A phenylalanine on one helix of the target, a homing endonuclease from an unclassified Caudoviricetes virus, is the landmark of this site: the starting minibinder surrounds it with side chains from both helices and its sheet.

Target (possibly a single domain): MVNYILYEHVNKINGKKYIGITNDKTIRWRNNGIAYNPYGKYESKFWYAIQKYGWDNFEHNILLDNLTFEEACEREKKRFQSMI

Starting binder: QDFSIEELLEKLAGGFSVNMVYSYENDVFIVEVRDRKTGKIYPRKFKKDNQKGFKDGLRKLYEEMKAQ

In silico complex, binder last:
Amino acid sequence: MVNYILYEHVNKINGKKYIGITNDKTIRWRNNGIAYNPYGKYESKFWYAIQKYGWDNFEHNILLDNLTFEEACEREKKRFQSMI
Amino acid sequence: QDFSIEELLEKLAGGFSVNMVYSYENDVFIVEVRDRKTGKIYPRKFKKDNQKGFKDGLRKLYEEMKAQ
């Protein structure tokens, strides 16, 4: 069974948040967030923040677990709307 | 056979991870479908009300995976 999570990375220093969805947290979060590296192909504000502040200076939280793909899409959109 | 997006993602899950973020500015989901072995990324984006291109891309990727 494929399982999706809704998660966040909260910068402990400035409070800014990255919110994402993955079906493989282990690979997505490993190696100090190396999977977020664009390798020069584009500008990534989050990758820049990881380099500037350090991966361990973010809180890495699972917000919702056991989601289908469809549920993950709905919940991510609703979460941003409720925060505004 | 006409698989749903969910069914295609289940078939791909053994070989690919899926990572997604929502862009409020553009009202789109930005997706990275990543080959677990090679790290190659198949970038996609879709709107919630127009997922045909995303589905077609997943179908093509599944057919390529089966051909291995």

Every structure and every effect on binding here is a computational call, not a measurement. Substitutions are always in the binder, and each trial is compared with the template, the best design so far.

## Trial 1: positions 10, 34 and 48

With glutamine in place of Glu10, lysine in place of Arg34 and arginine in place of Lys48, binding is predicted to be far worse. Glu10 rests on target Val2, while the other two hardly reach the target. The variant has no reliable placement, which such mild substitutions do not readily explain.

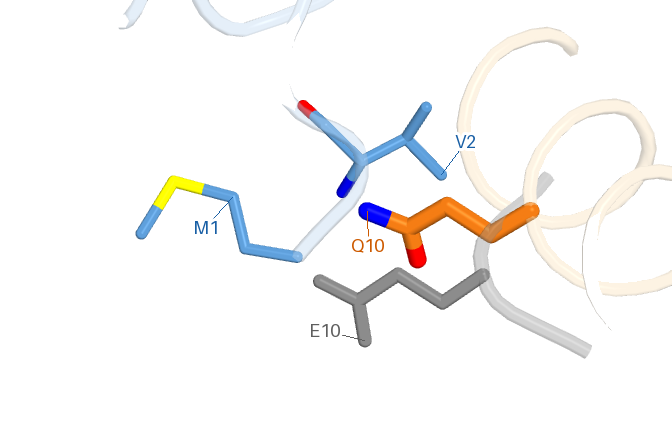
Glutamine in place of Glu10 near target Met1 and Val2, with the old side chain gray, the new one orange and target residues blue. The close-ups each come from a single predicted structure, whose polar contacts are dashed; the text goes by what most predictions agree on, which may be fewer bonds.

## Trial 2: positions 19 and 36

Tyrosine in place of both Asn19 and Arg36 severely impairs predicted binding. Asn19 hydrogen-bonds to target Thr22, and Arg36 forms a salt bridge with target Asp24. No convincing complex emerges, perhaps because rings suit these polar partners poorly.

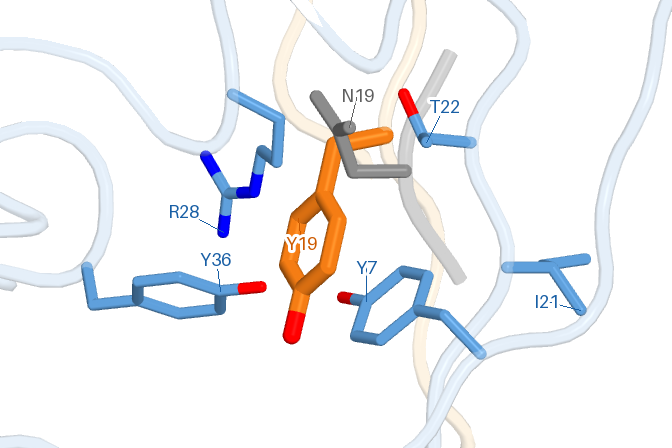
Tyrosine in place of Asn19, with target Thr22 and Arg28.

## Trial 3: positions 19 and 22

Introducing tryptophan in place of Asn19 and glutamate in place of Tyr22 sharply lowers predicted affinity. Tyr22 lies across target Glu76, Lys77 and Phe80. The variant's position is uncertain, but glutamate would offer less packing surface and might repel Glu76, while tryptophan may crowd Thr22.

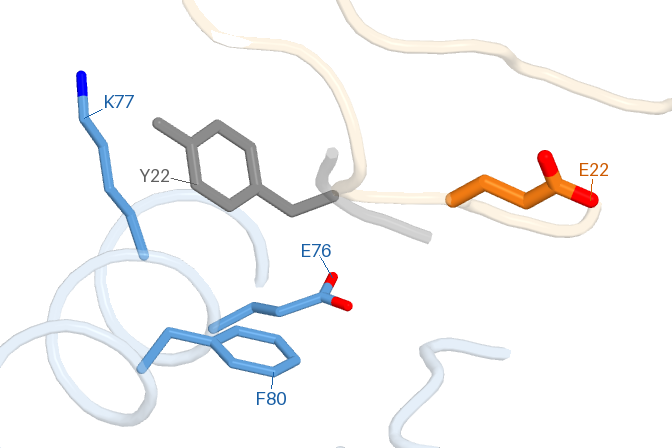
Glutamate in place of Tyr22, laid onto the template's pose, with target Glu76, Lys77 and Phe80.

## Trial 4: positions 29 and 48

The binder carrying tyrosine in place of Phe29 and arginine in place of Lys48 is predicted to underperform the template badly. Phe29 packs against target Cys73, where an added hydroxyl might be costly to bury. With no dependable model of the complex, that remains a guess.

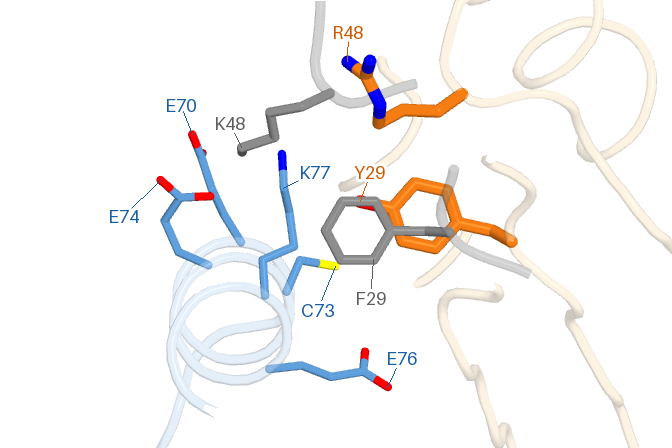
Tyrosine in place of Phe29 and arginine in place of Lys48, near target Cys73 and Lys77.

## Trial 5: positions 10, 48 and 54

With arginine in place of Glu10, tyrosine in place of Lys48 and asparagine in place of Phe54, computed affinity moves steeply downward. The variant cannot be placed with confidence. Phe54 helps enclose target Phe69, so a small polar amide there plausibly leaves that ring poorly covered.

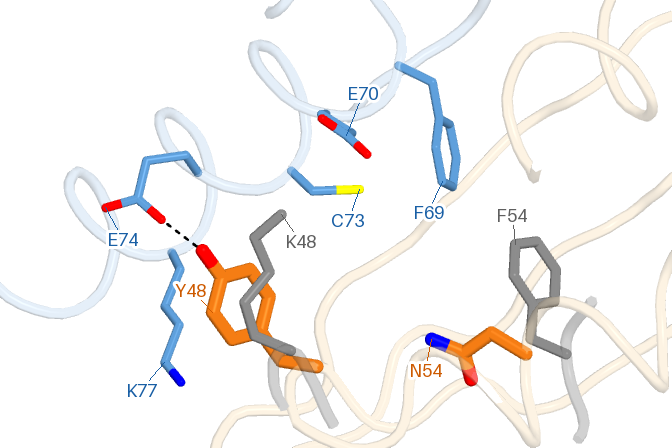
Tyrosine in place of Lys48 and asparagine in place of Phe54, near target Phe69 and Glu70.

## Trial 6: positions 17, 22 and 34

Once threonine goes in place of Ser17, asparagine in place of Tyr22 and isoleucine in place of Arg34, the modelled interaction weakens greatly. No clear binding mode remains. Only Tyr22 has substantial target contacts to lose, making its ring the leading suspect.

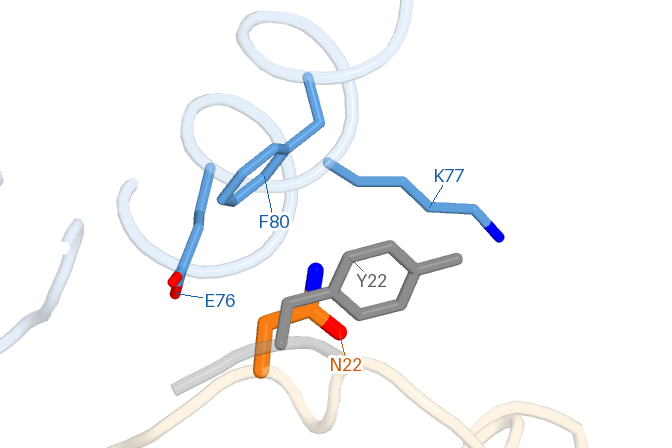
Asparagine in place of Tyr22, laid onto the template's pose, with target Glu76, Lys77 and Phe80.

## Trial 7: positions 18 and 19

The variant with serine in place of Val18 and aspartate in place of Asn19 is predicted to bind far worse. Val18 packs against target Tyr4 and pairs its backbone with target Asn23. The docking becomes unreliable, possibly because serine is less hydrophobic and favors strands less than valine.

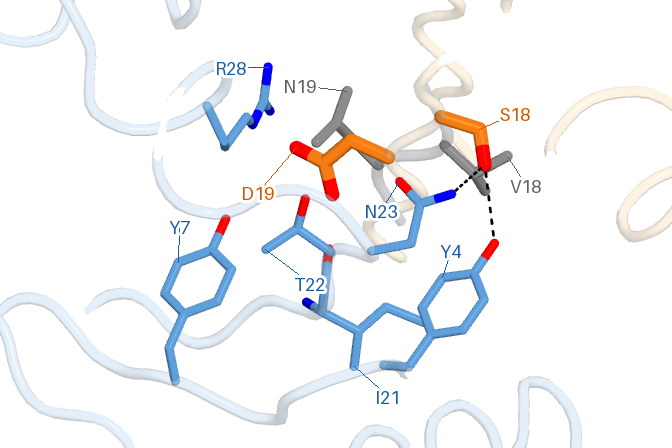
Serine in place of Val18 and aspartate in place of Asn19, with target Tyr4, Asn23 and Arg28.

## Trial 8: positions 9, 20 and 24

Tyrosine in place of Leu9, serine in place of Met20 and isoleucine in place of Tyr24 greatly impair predicted binding. Leu9 and Met20 both touch target Phe69, whereas Tyr24 only grazes the target. No trustworthy complex results, and two hydroxyls beside a hydrophobic ring could be why.

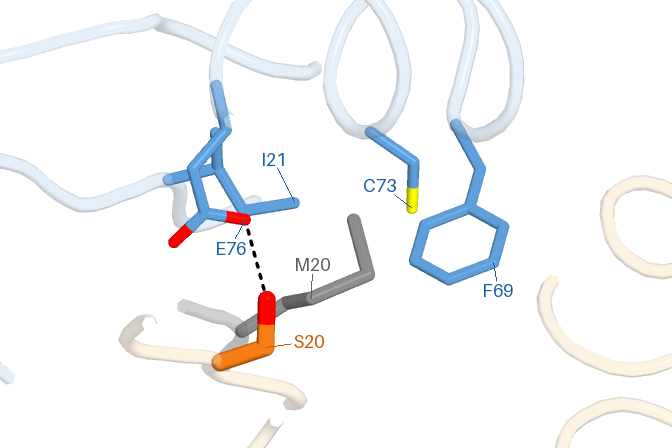
Serine in place of Met20, with target Ile21, Phe69 and Cys73.

## Trial 9: positions 10 and 19

Introducing lysine in place of Glu10 and glutamine in place of Asn19 lowers predicted affinity. Lys10 still meets target Val2 and Gln19 still meets target Arg28, but the hydrogen bond to Thr22 disappears. Glutamine may be too long to make it, and extra packing by the binder's Phe29 and Phe46 apparently does not compensate.

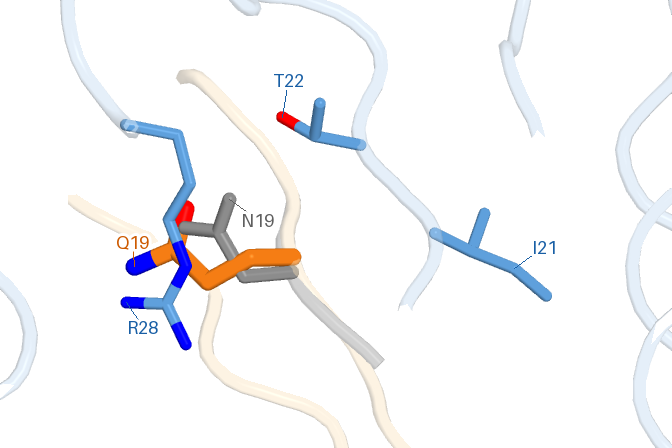
Glutamine in place of Asn19, with target Thr22 and Arg28.

## Trial 10: positions 22, 24 and 36

Carrying isoleucine in place of Tyr22, glutamate in place of Tyr24 and lysine in place of Arg36, the binder falls far short of the template in predicted binding. Its placement is unresolved. Isoleucine may not span the helix surface that Tyr22 covers, and lysine may hold target Asp24 less well than arginine.

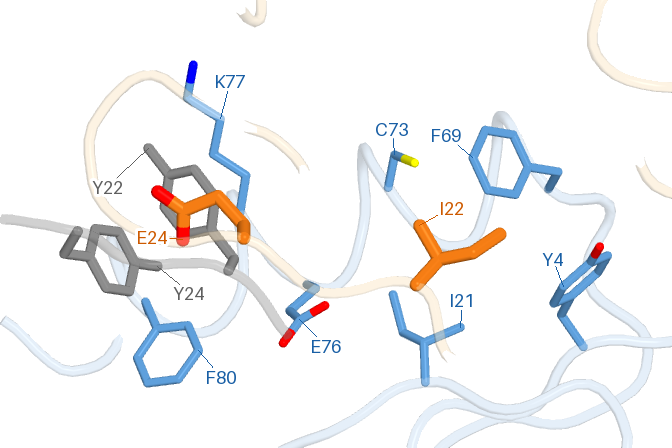
Isoleucine in place of Tyr22 and glutamate in place of Tyr24, laid onto the template's pose, near target Lys77 and Phe80.

## Trial 11: positions 5 and 24

With lysine in place of Ile5 and phenylalanine in place of Tyr24, predicted affinity drops sharply. Phe24 gains packing against target Phe80 and Ile84. However, Lys5 loses isoleucine's contact with target Phe69, and the binder's Glu6 loses both its packing and its hydrogen bond there, suggesting that the first helix shifts.

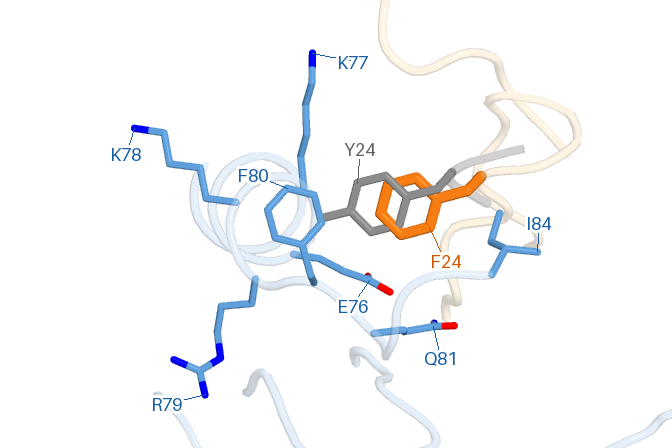
Phenylalanine in place of Tyr24, near target Phe80, Gln81 and Ile84.

## Trial 12: positions 19 and 44

Once aspartate goes in place of Asn19 and phenylalanine in place of Arg44, the modelled interaction strengthens. Aspartate, about the size of asparagine, keeps the hydrogen bond to target Thr22 and adds a salt bridge with target Arg28. That is the likely gain, although Phe44, which like Arg44 has no lasting target contact, could help indirectly. It also points to Ser18 as the trouble in trial 7. Both substitutions enter the template.

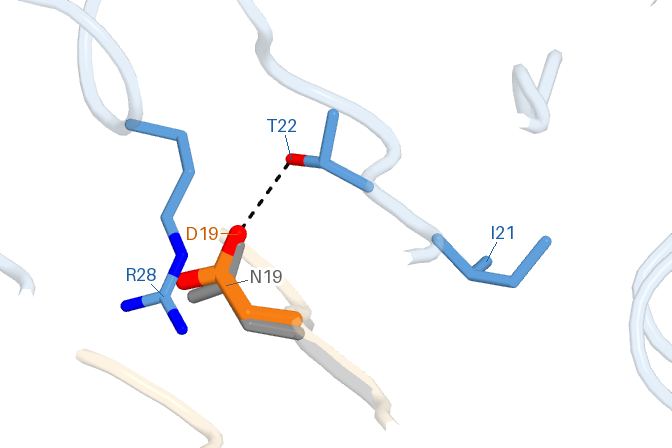
Aspartate in place of Asn19, with target Thr22 and Arg28.

## Trial 13: positions 13, 16 and 29

With leucine in place of both Ala13 and Phe16, and methionine in place of Phe29, predicted binding is far worse. No credible arrangement is found. Leucine may be too large where Ala13 meets target Val2, or methionine may substitute poorly for the flat ring against target Cys73.

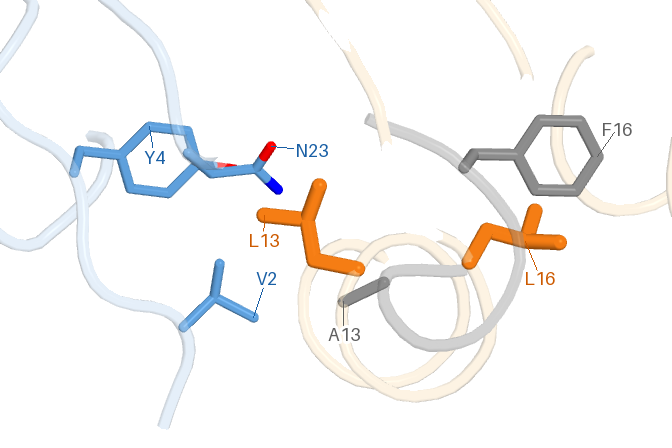
Leucine in place of Ala13 and Phe16, laid onto the template's pose, with target Val2, Tyr4 and Asn23.

## Trial 14: positions 18, 19 and 27

Threonine in place of Val18, serine in place of Asp19 and methionine in place of Asp27 strongly impair computed binding. Thr18 keeps the backbone pairing and Ser19 still bonds to target Thr22, but the salt bridges from these aspartates to target Arg28 and Lys77 vanish. Those losses probably outweigh a new bridge from the binder's Glu25 to target Lys45.

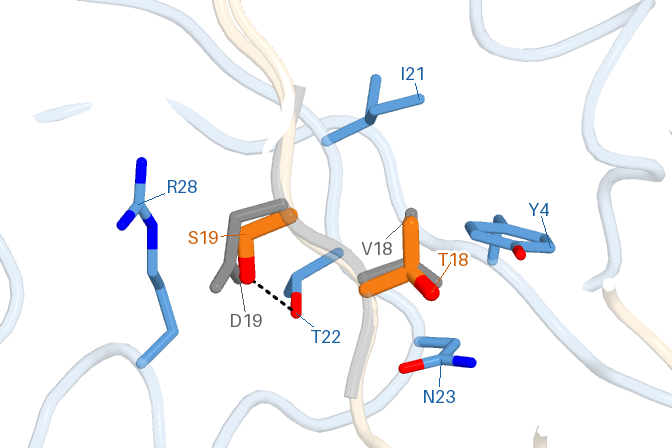
Threonine in place of Val18 and serine in place of Asp19, with target Tyr4, Thr22 and Arg28.

## Trial 15: positions 20, 21 and 48

Introducing alanine in place of both Met20 and Val21, with leucine in place of Lys48, raises predicted affinity. Ala20 gives up target Ala72 and Cys73 but keeps its backbone pairing with Ile21 and its contact with Phe69. Ala21 only brushes target Tyr18. Leu48 trades the template's salt bridges to target Glu70 and Glu74 for packing against Lys77.

The binder's Val18 now reaches Phe69 and its Phe29 reaches Glu76, so smaller side chains may let the sheet settle closer. No substitution can be credited alone, and all three join the template.

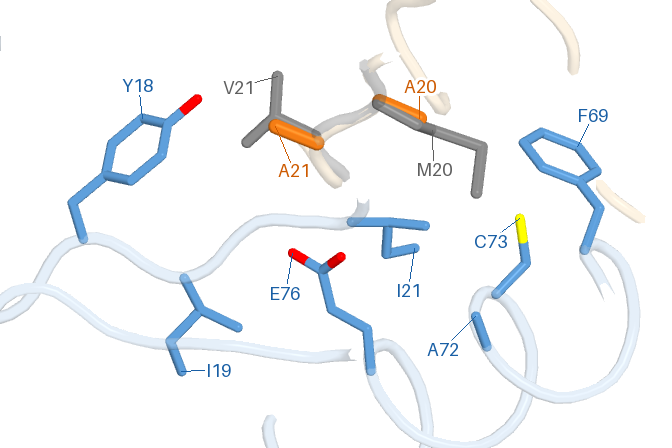
Alanine in place of Met20 and Val21, with target Tyr18, Ile21 and Phe69.

## Trial 16: positions 15 and 59

The binder carrying serine in place of Gly15 and glutamine in place of Arg59 roughly matches the template in predicted binding. Neither helical position engages the target before or after, which fits the outcome. The template stays as it is.

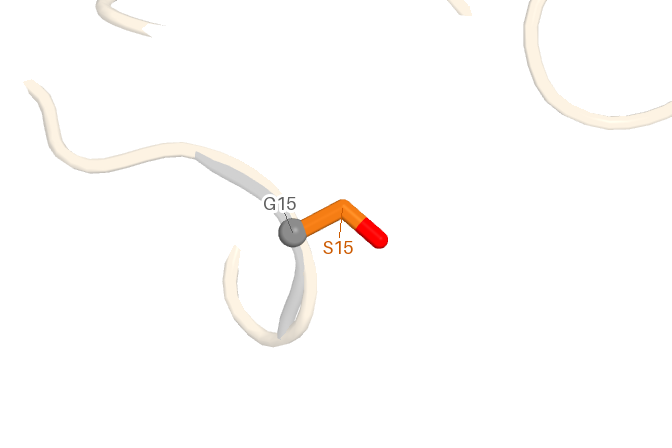
Serine in place of Gly15, with no target residue close enough to draw.

## Trial 17: positions 18 and 31

With phenylalanine in place of both Val18 and Val31, computed affinity moves far downward. Phe18 gains target Val2 but loses Phe69, which Phe31 now packs against. The binder's Ala13, Ala20 and Leu48 each lose a contact, suggesting that the larger rings disturb a close fit.

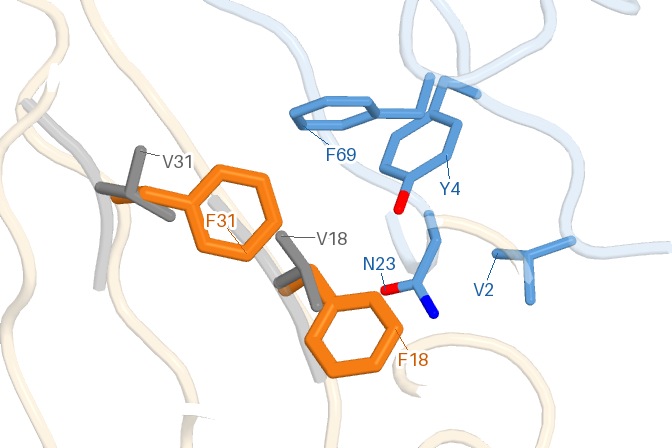
Phenylalanine in place of Val18 and Val31, with target Val2, Tyr4 and Phe69.

## Trial 18: positions 19, 20 and 39

Once asparagine goes in place of both Asp19 and Gly39, and proline in place of Ala20, the predicted interaction weakens greatly. Asn19 loses target Arg28, and position 39 stays away from the target. Pro20 touches more target residues, but it has no amide hydrogen, and the backbone pairing with target Ile21 is lost. Both losses probably matter.

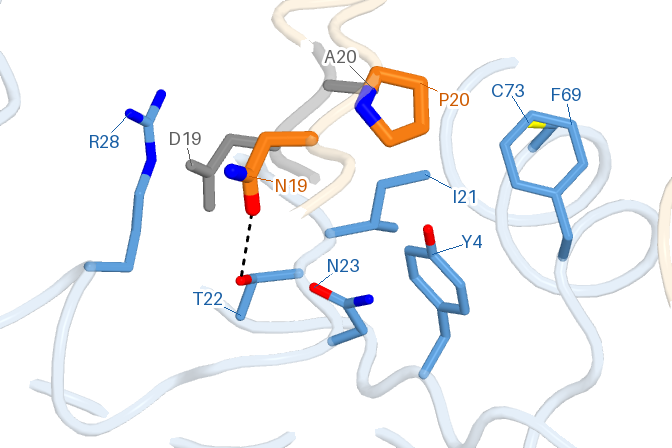
Proline in place of Ala20 and asparagine in place of Asp19, with target Ile21, Arg28 and Phe69.

## What the target wants

The best design comes from trial 15 and carries Asp19, Ala20, Ala21, Phe44 and Leu48. It is predicted to bind far better than the start, with a confidently modelled interface.

Final binder: QDFSIEELLEKLAGGFSVDAAYSYENDVFIVEVRDRKTGKIYPFKFKLDNQKGFKDGLRKLYEEMKAQ

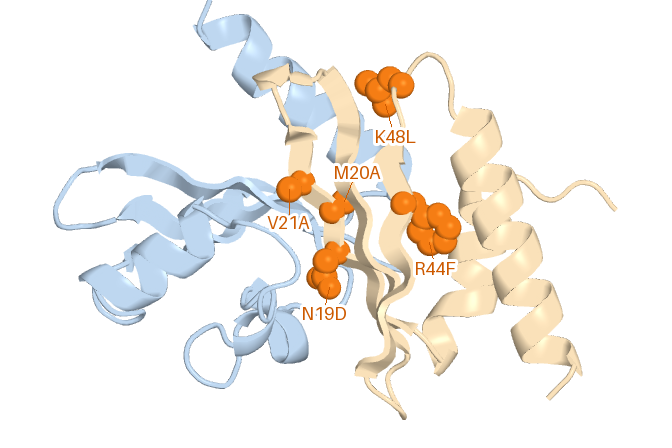
The final complex, with the target pale blue, the binder pale orange and side chains that differ from the start as orange spheres.

The predictions favor a binder strand that pairs with target Ile21 and Asn23, using valine at 18, a short acid at 19 for Thr22 and Arg28, and a small nonpolar residue at 20. Target Phe69 is enclosed by the binder's Leu9, Val18, Ala20, Phe46 and Phe54, with Glu6 bonding to its backbone. Further along that helix, the favored design lays Tyr22 over Glu76, Lys77 and Phe80, Phe29 against Cys73, and Leu48 against Lys77. Binder Asp27, Glu32 and Arg36 complement target Lys77, Arg28 and Asp24, respectively.

Since substitutions always came in groups, the warnings are inferences. The predictions disfavor bulky rings at 18 or 19, proline at 20, polar replacements for the hydrophobic residues around Phe69, and loss of the ring at 22 or the acids facing Arg28 and Lys77.